Designing a minibinder against a bacterial N-acetyltransferase domain

The target is a bacterial N-acetyltransferase domain-containing protein.

Target sequence: MEIRIQKPTSADFPFIEWLWADKATTEVLGGPFTFPEEMRADWLKSKNLTANAYFIIKKGSESVGEVSFRDFEKGTAWLNIKVAARFRGQQIAQKAMQLFLDFFQNECAGIVMLDEVRQENKAGIAFLLKFGFKIIEEREQTVLLKWIKAAGKEESNE

Starting binder sequence: MFSRGRVFRAPDGKLKFEMRSPSGEVKEFEIKDVEEAFKIIRKYVGSLKPLPHLNSSSGMLIFDL

Here is the predicted structure of the unmutated complex.
């Protein structure tokens, strides 16, 4: 099935709310989280501001995760990516990240993507390193990882 | 007073909620679930209009307070 990213509408709230509350998906990320229903419209509106971008990850017709950035400023933003646990191991996060970073570079003038990851989230750190992020700071409880549009990525036009 | 909140899981596995002011003042709470963070926000901020977003790799839920 083809992997793509798609802007959310209000019809996506049942999926988003399920995803954030799913223990298997979010436990390693500090969840589960209850999405506050009264904040739906304000939250969706916030994802249309120029500092933020948010997408649903689709596998065919099926919603399988989310990918987003926040706090975009001077070419730099902060990453979020989450794939539902039952869809892990199918390279979905990798494919979605490539689409998202292409969007970030080509449509947003993005240069640097950052993520701060808890030390115990070894799988998350490994994923980011494998995708070309570099650890740029080790903190007591977290590591800071950085992706740069030209420096951290090998060209894959094989 | 407080402008940013976050829920995160500490290395010991405990869930924490932190509020931070623009001046750098920090209040931190040990919580058992995210619902406790929402109760704390209502109590200290008086409004439940946070803009939650989740940083997938750090395990954070971030609120604009």

All structures and binding outcomes here come from computation, and none has been measured.

1. Is complex formation favoured or disfavoured by R9Q in the binder's first strand together with L54R in its fourth? Prediction: Neither; it is about the same. The starting design has no reliable placement on the target. In the mutant, the backbone of Q9 hydrogen bonds to target R118 and R54 grazes target W20, which seems too little to matter. The starting design remains the current lead.

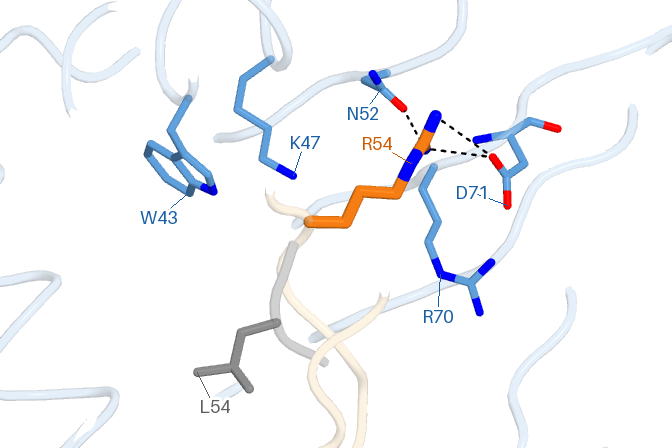
L54R near target W43, K47 and R70, with the old binder overlaid on the new pose, the old side chain in gray, the new in orange and target residues in blue. Only one of the repeated predictions is pictured each time, with dashes for its possible hydrogen bonds; the text counts only contacts that most of the models share.

2. Does a mutant with F38Q in the first helix, K49L in a loop and H53F in the fourth strand outperform the current lead? Prediction: No, it underperforms. Neither design settles into a dependable pose, so contacts cannot explain the decline or tie it to one substitution. All three are dropped.

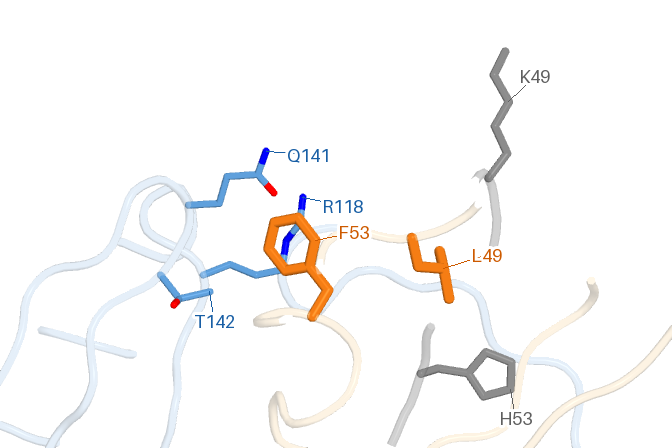
H53F and K49L with target R118, Q141 and T142, the old binder overlaid on the new pose.

3. Will L61A, in the fifth strand, let the binder engage the target more strongly? Prediction: No, about as strongly. Alanine removes most of a hydrophobic side chain, but the binder's position is uncertain with or without it, so this says little about its role in a complex. L61 stays.

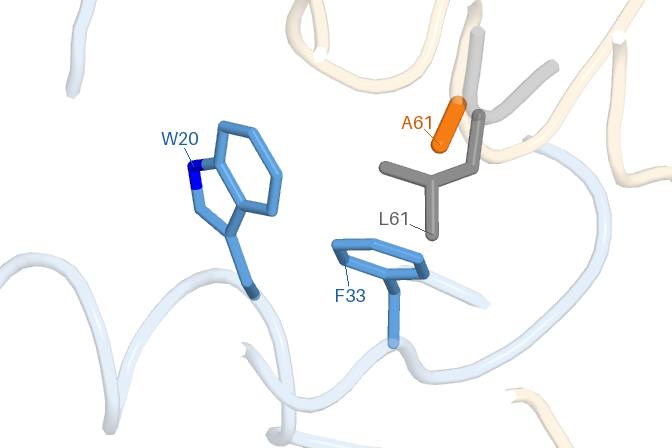
L61A with target W20 and F33.

4. Does the loop substitution S57Y favour or disfavour the complex? Prediction: Neither. Where the serine had no defined partner, the much larger tyrosine only brushes target D115 and E116. That light touch apparently provides no anchor, and the current lead is unchanged.

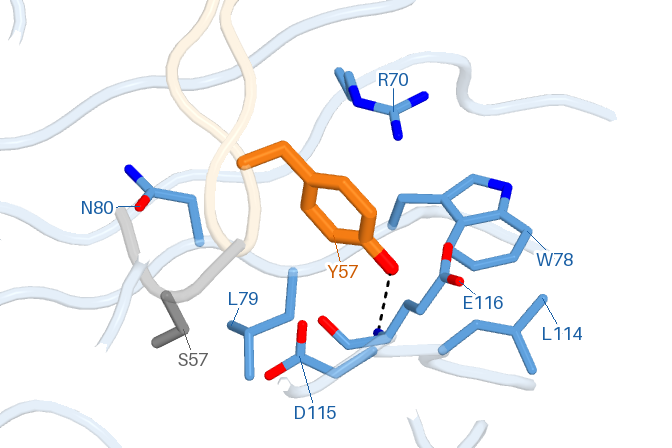
S57Y near target N80, D115 and E116, the old binder overlaid on the new pose.

5. Is it fair to say that L48M, another loop substitution, beats the current lead? Prediction: No, the two are on par. One flexible hydrophobic side chain replaces another of similar size, and the binder still lacks a convincing placement. L48M is not kept.

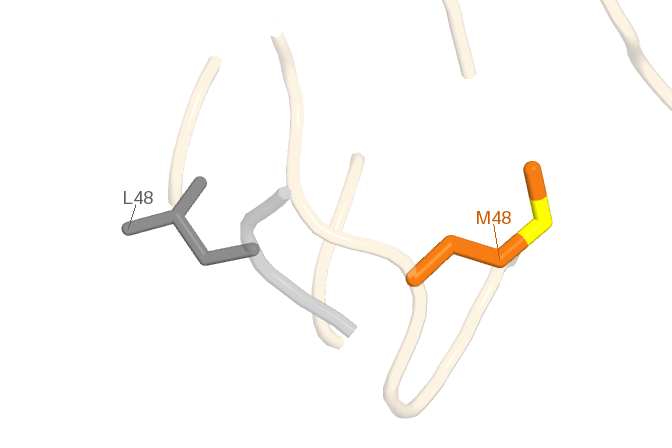
L48M, the old binder overlaid on the new pose, with no target residue close enough to draw.

6. Will N55F, in the fourth strand, strengthen engagement? Prediction: No, it stays about level. A small polar amide becomes an aromatic ring, but there is no trustworthy pose before or after in which to judge its contacts. The starting design is still the current lead.

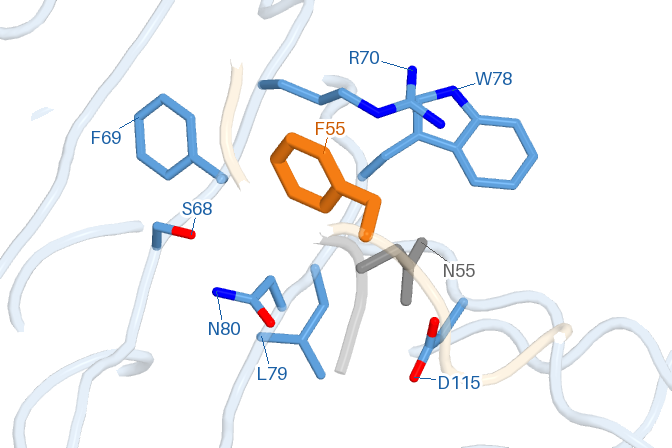
N55F with target R70, N80 and D115.

7. Is complex formation favoured or disfavoured by H53A with N55Y, both in the fourth strand? Prediction: Favoured. The previously unplaced binder now has a defined site. Y55 nestles among target W20, T26, F33 and K82 and hydrogen bonds to the backbone of target L29 and G31. A53 rests against target W20, and its backbone bonds to target W43. Tyrosine suits a pocket that offers both aromatic surface and free backbone groups, though the two substitutions share the credit. This mutant becomes the current lead.

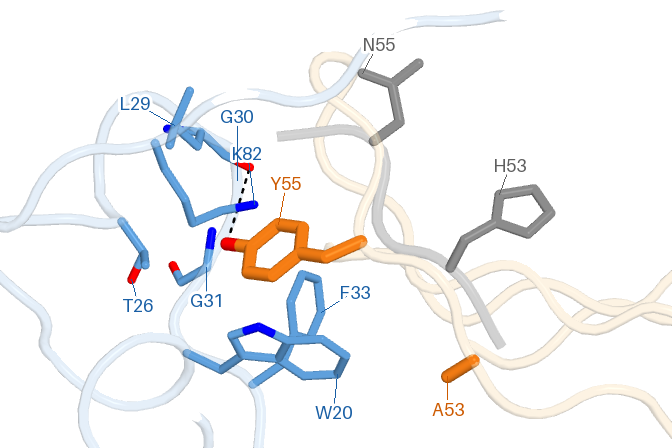
N55Y and H53A with target W20, L29, G31, F33 and K82, the old binder overlaid on the new pose.

8. Does a mutant combining R9H in the first strand, L51I in a loop and L61N in the fifth strand outperform the current lead? Prediction: No, it underperforms by a wide margin. In the lead, R9 hydrogen bonds to the backbone of target P32, L51 skims target S46 and N52, and L61 lies against target W20 and F33. The mutant loses its reliable pose altogether. Shortening the arginine or putting a polar amide against aromatic rings could each contribute. None of the three is kept.

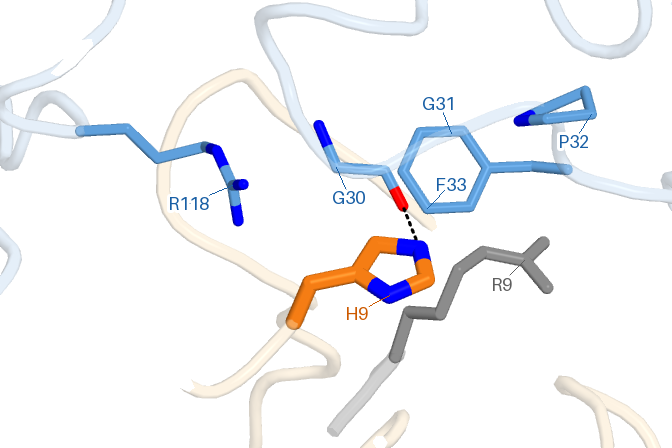
R9H with target G31, P32 and F33.

9. Will E35A, in the first helix, let the binder engage the target more strongly? Prediction: Yes, far more strongly. Binder E35 sat close to target E38, like charge against like. Alanine removes that charge and fits against target P36. Elsewhere, binder V34 reaches target F33, binder L54 meets target Y54, and binder S57 pairs backbone to backbone with target R118. Relieving the repulsion probably lets the whole binder seat better. E35A joins the current lead.

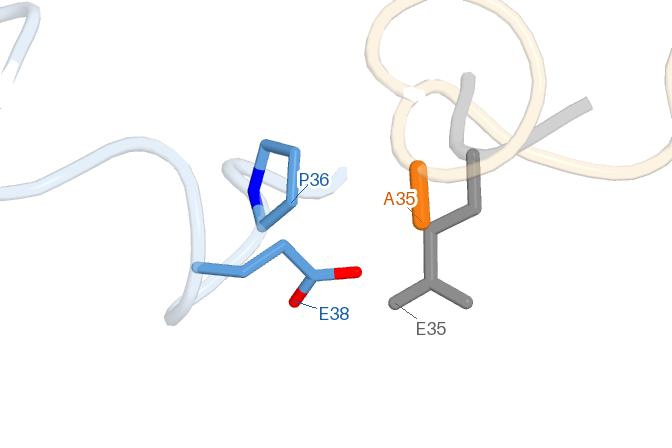
E35A with target P36 and E38.

10. Do Y55D in the fourth strand and S57D in the following loop favour or disfavour the complex? Prediction: They strongly disfavour it. D55 forms a salt bridge with target R70 but gives up the tyrosine's pocket. D57 loses the serine's hydrogen bonds to target D115 and R118, and both new carboxylates lie near the negative D115. Binder V7 and V34 also leave target F33. A few new contacts elsewhere do not appear to compensate, and the mutant is discarded.

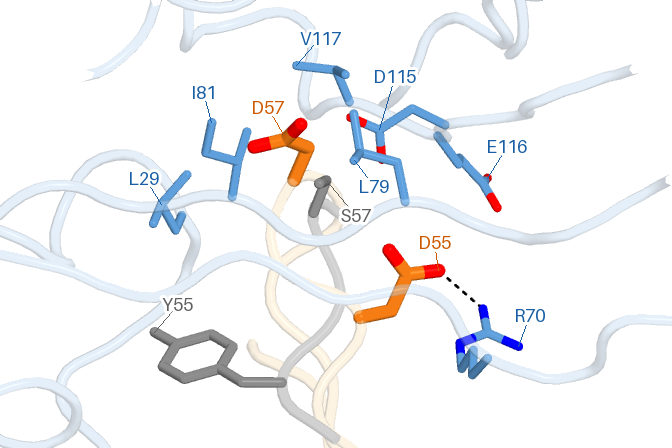
Y55D and S57D with target R70, D115 and V117.

11. Is it true that R9Y in the first strand plus A53G in the fourth outdoes the current lead? Prediction: No, it falls far short. Y9 keeps the arginine's hydrogen bond to the backbone of target P32 and adds contact along target G31 to F33. G53, however, loses the alanine's contact with target M39 and its backbone bond to target W43, while binder P50 leaves target K45 and S46. Glycine may loosen this stretch, but the tyrosine cannot be cleared of blame. Both are dropped.

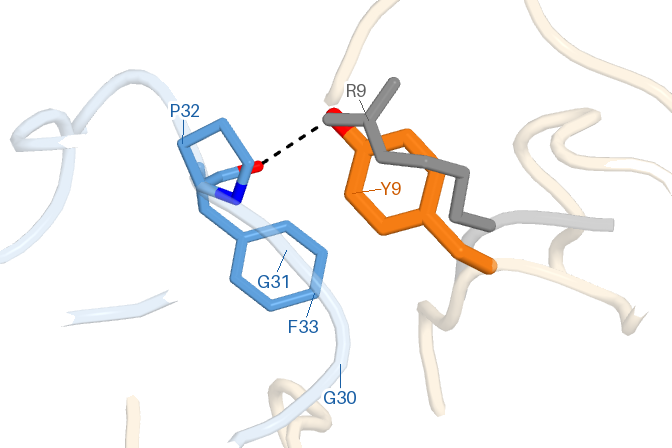
R9Y with target G31, P32 and F33.

12. Will A35R in the first helix and the loop substitution S57T make engagement stronger? Prediction: No, weaker. R35 trades the alanine's contact with target P36 for a salt bridge to target E38. T57 bonds to the backbone of target E116 but loses the serine's bonds to target D115 and R118. Perhaps the branched threonine disturbs the loop, or arginine is too bulky for its spot. The attractive charge pair does not rescue the mutant, so the current lead stands.

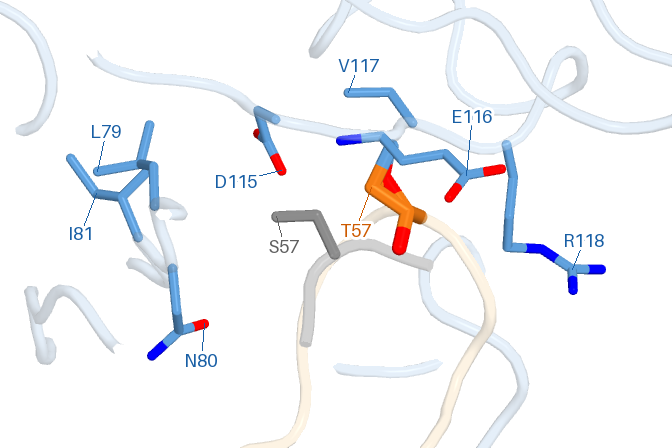
S57T with target D115, E116 and R118.

13. Is complex formation favoured or disfavoured by F63Y, in the fifth strand? Prediction: Strongly disfavoured. F63 makes only glancing contact with target M39, yet adding a hydroxyl leaves the binder without a dependable pose. The contacts do not explain so large an effect. F63 is retained.

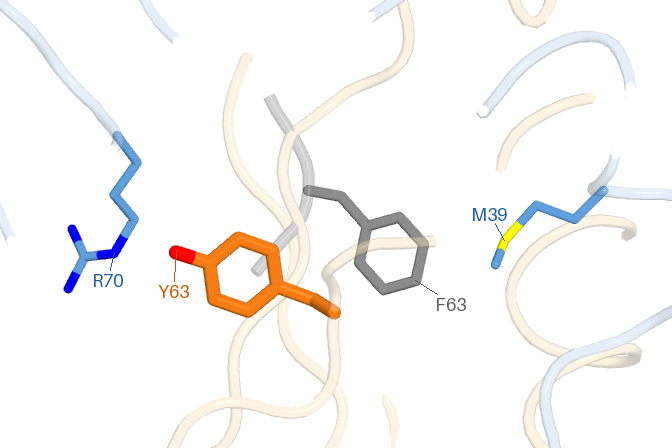
F63Y with target M39 and R70, the mutant overlaid on the earlier design's pose.

14. Does a mutant with the loop substitutions P50V and S57D outperform the current lead? Prediction: No, it does far worse. P50 sat against the target helix at K45 and S46, whereas V50 only brushes target M39, D42 and S46. D57 again replaces the serine's hydrogen bonds with a negative charge beside target D115. Two poor predictions now involve this aspartate, which suggests repulsion, although it has never been changed alone. Neither substitution is kept.

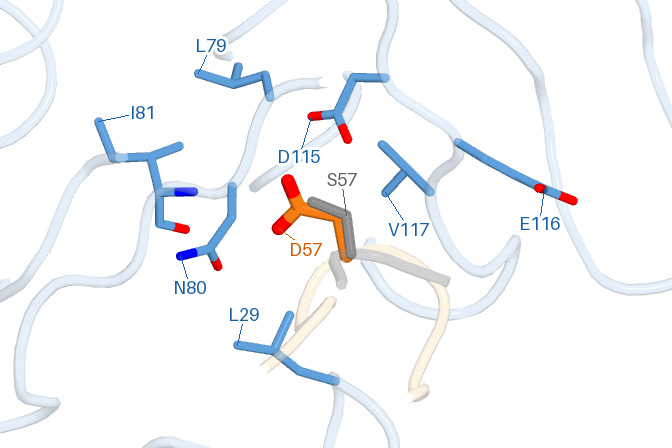
S57D with target N80, D115 and V117.

15. Will Y55F, in the fourth strand, let the binder engage more strongly? Prediction: No, less strongly. Phenylalanine keeps the ring's contacts with target W20, T26, L29, F33 and K82 but cannot hydrogen bond to the backbone of target L29 and G31. Binder L54 also slips off target N52 and Y54. As only the hydroxyl is removed, this is good evidence that it helps, probably by fixing the ring in place. Y55 stays.

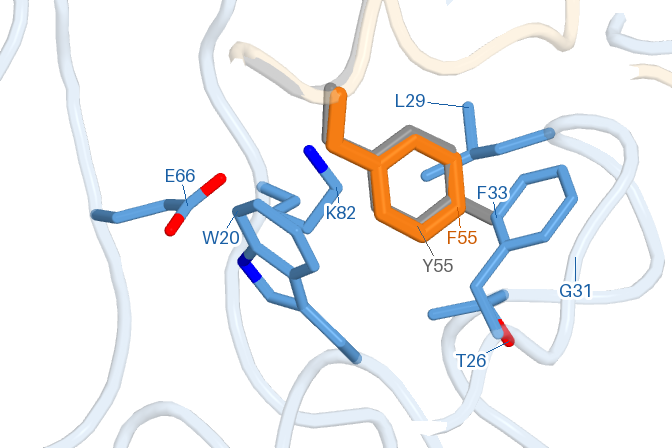
Y55F with target W20, L29, G31, F33 and K82.

16. Do L48D in a loop, with P52S and L54D in the fourth strand, favour or disfavour the complex? Prediction: They favour it. L54 lay against target N52, Y54 and R70. D54 keeps the R70 contact and forms a salt bridge with target K47, so an acid seems well matched to these basic neighbours. S52 touches target S46 more lightly than the proline did, and position 48 has no lasting contact either way. Binder Y55 loses its bond to target L29 but keeps the one to G31. The salt bridge is a plausible cause, though not isolated, and all three enter the current lead.

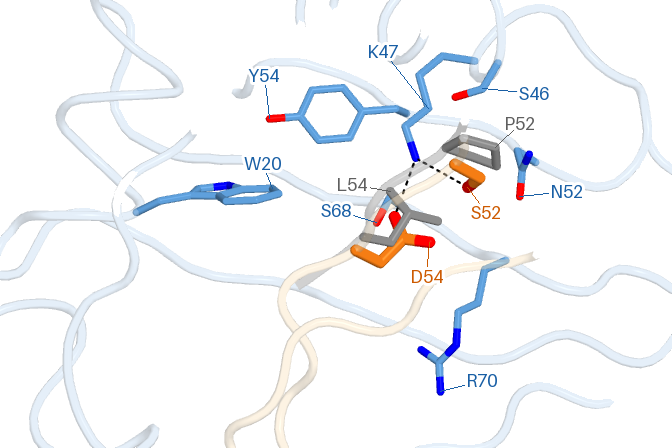
L54D and P52S with target S46, K47, N52 and R70.

17. Is it fair to say that S58L in a loop plus L61A in the fifth strand beats the current lead? Prediction: No, it trails badly. L58 touches target E116, V117 and T142 but loses the serine's backbone pairing with E116, and binder S57 loses its pairing with target R118. A61 leaves target W20 and scarcely reaches F33. L61A was neutral in mutant 3, but there was then no settled interface to damage. Either change could be responsible, and both are dropped.

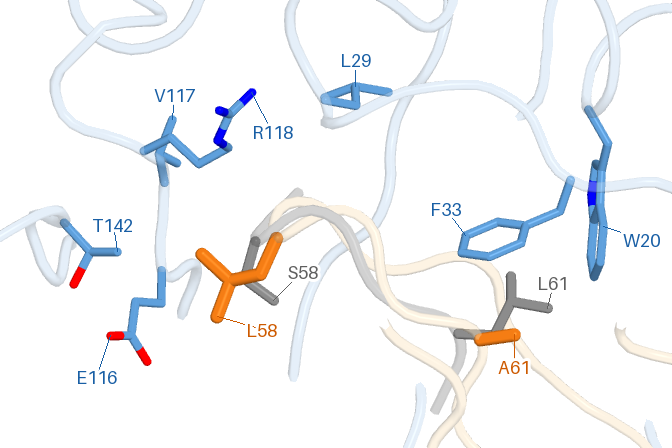
S58L and L61A with target W20, F33, E116 and V117.

18. Will R4I in the first strand, with S52T and Y55Q in the fourth, strengthen engagement? Prediction: No, they weaken it. I4 escapes the arginine's repulsion from target R70 but forfeits its salt bridge with target D71. T52, like the serine, touches the target only lightly. Q55 still contacts target W20 and hydrogen bonds to target K82, but loses the rest of the pocket, including the bond to G31. The missing ring is a likely contributor. The current lead is unchanged.

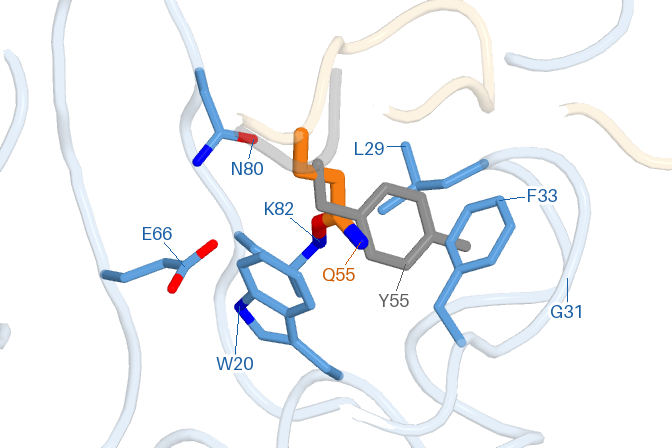
Y55Q with target W20, G31, F33 and K82.

19. Is complex formation favoured or disfavoured by S57W in a loop with F63M in the fifth strand? Prediction: Neither; it is about the same. W57 gives up the serine's bond to target D115 but keeps the backbone pairing with target R118. It also reaches a hydrophobic patch including target L29, I81, F127 and L128, and bonds to the backbone of I81. M63 loses the phenylalanine's faint contact with target M39. Gains and losses may cancel, but the extra contact brings no net predicted benefit, and the mutant is not adopted.

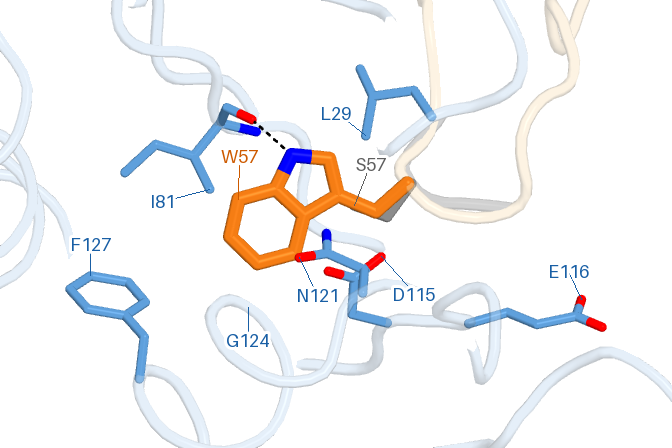
S57W with target L29, I81, D115 and F127.

The best design overall is mutant 16, which carries E35A, L48D, P52S, H53A, L54D and N55Y. It has a confidently modelled interface and is predicted to bind far better than the start.

Final binder sequence: MFSRGRVFRAPDGKLKFEMRSPSGEVKEFEIKDVAEAFKIIRKYVGSDKPLSADYSSSGMLIFDL

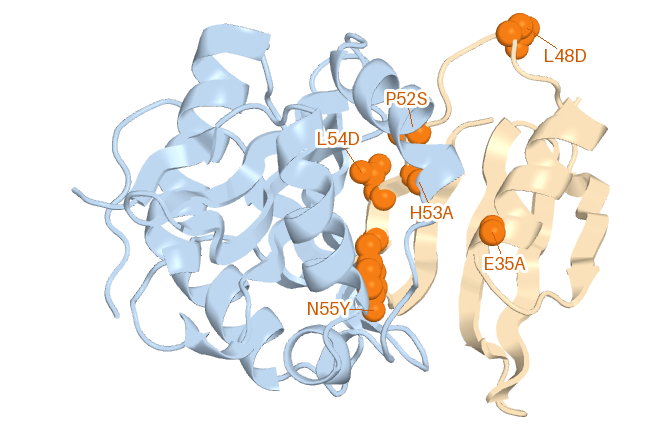
The whole final complex, with the target in pale blue, the binder in pale orange and side chains that differ from the start as orange spheres.

What does this target want from a binder? The predictions favour a tyrosine at binder position 55, with its ring among target W20, F33 and K82 and its hydroxyl bonded to the backbone at G31. Binder V7, L15, V34 and L61 add hydrophobic cover around target F33, while R9 bonds to the backbone of target G30 to P32. Along the target helix from E38 to K47, the favoured design has a small, uncharged A35, packing from F38, P50, L51 and A53, and salt bridges from binder R42 to target D42 and binder D54 to target K47. Binder S57 and S58 pair their backbones with target R118 and E116, and tryptophan at 57 is tolerated alongside F63M.

The predictions argue against acidic side chains near target E38 or D115, against losing the ring or hydroxyl of binder Y55, and against tyrosine at 63. Glycine at 53 and small or polar residues at 61 also look risky in the docked binder, though they were tested there only with other substitutions. A new salt bridge or a larger contact area does not by itself ensure a better prediction when existing packing and backbone hydrogen bonds are lost.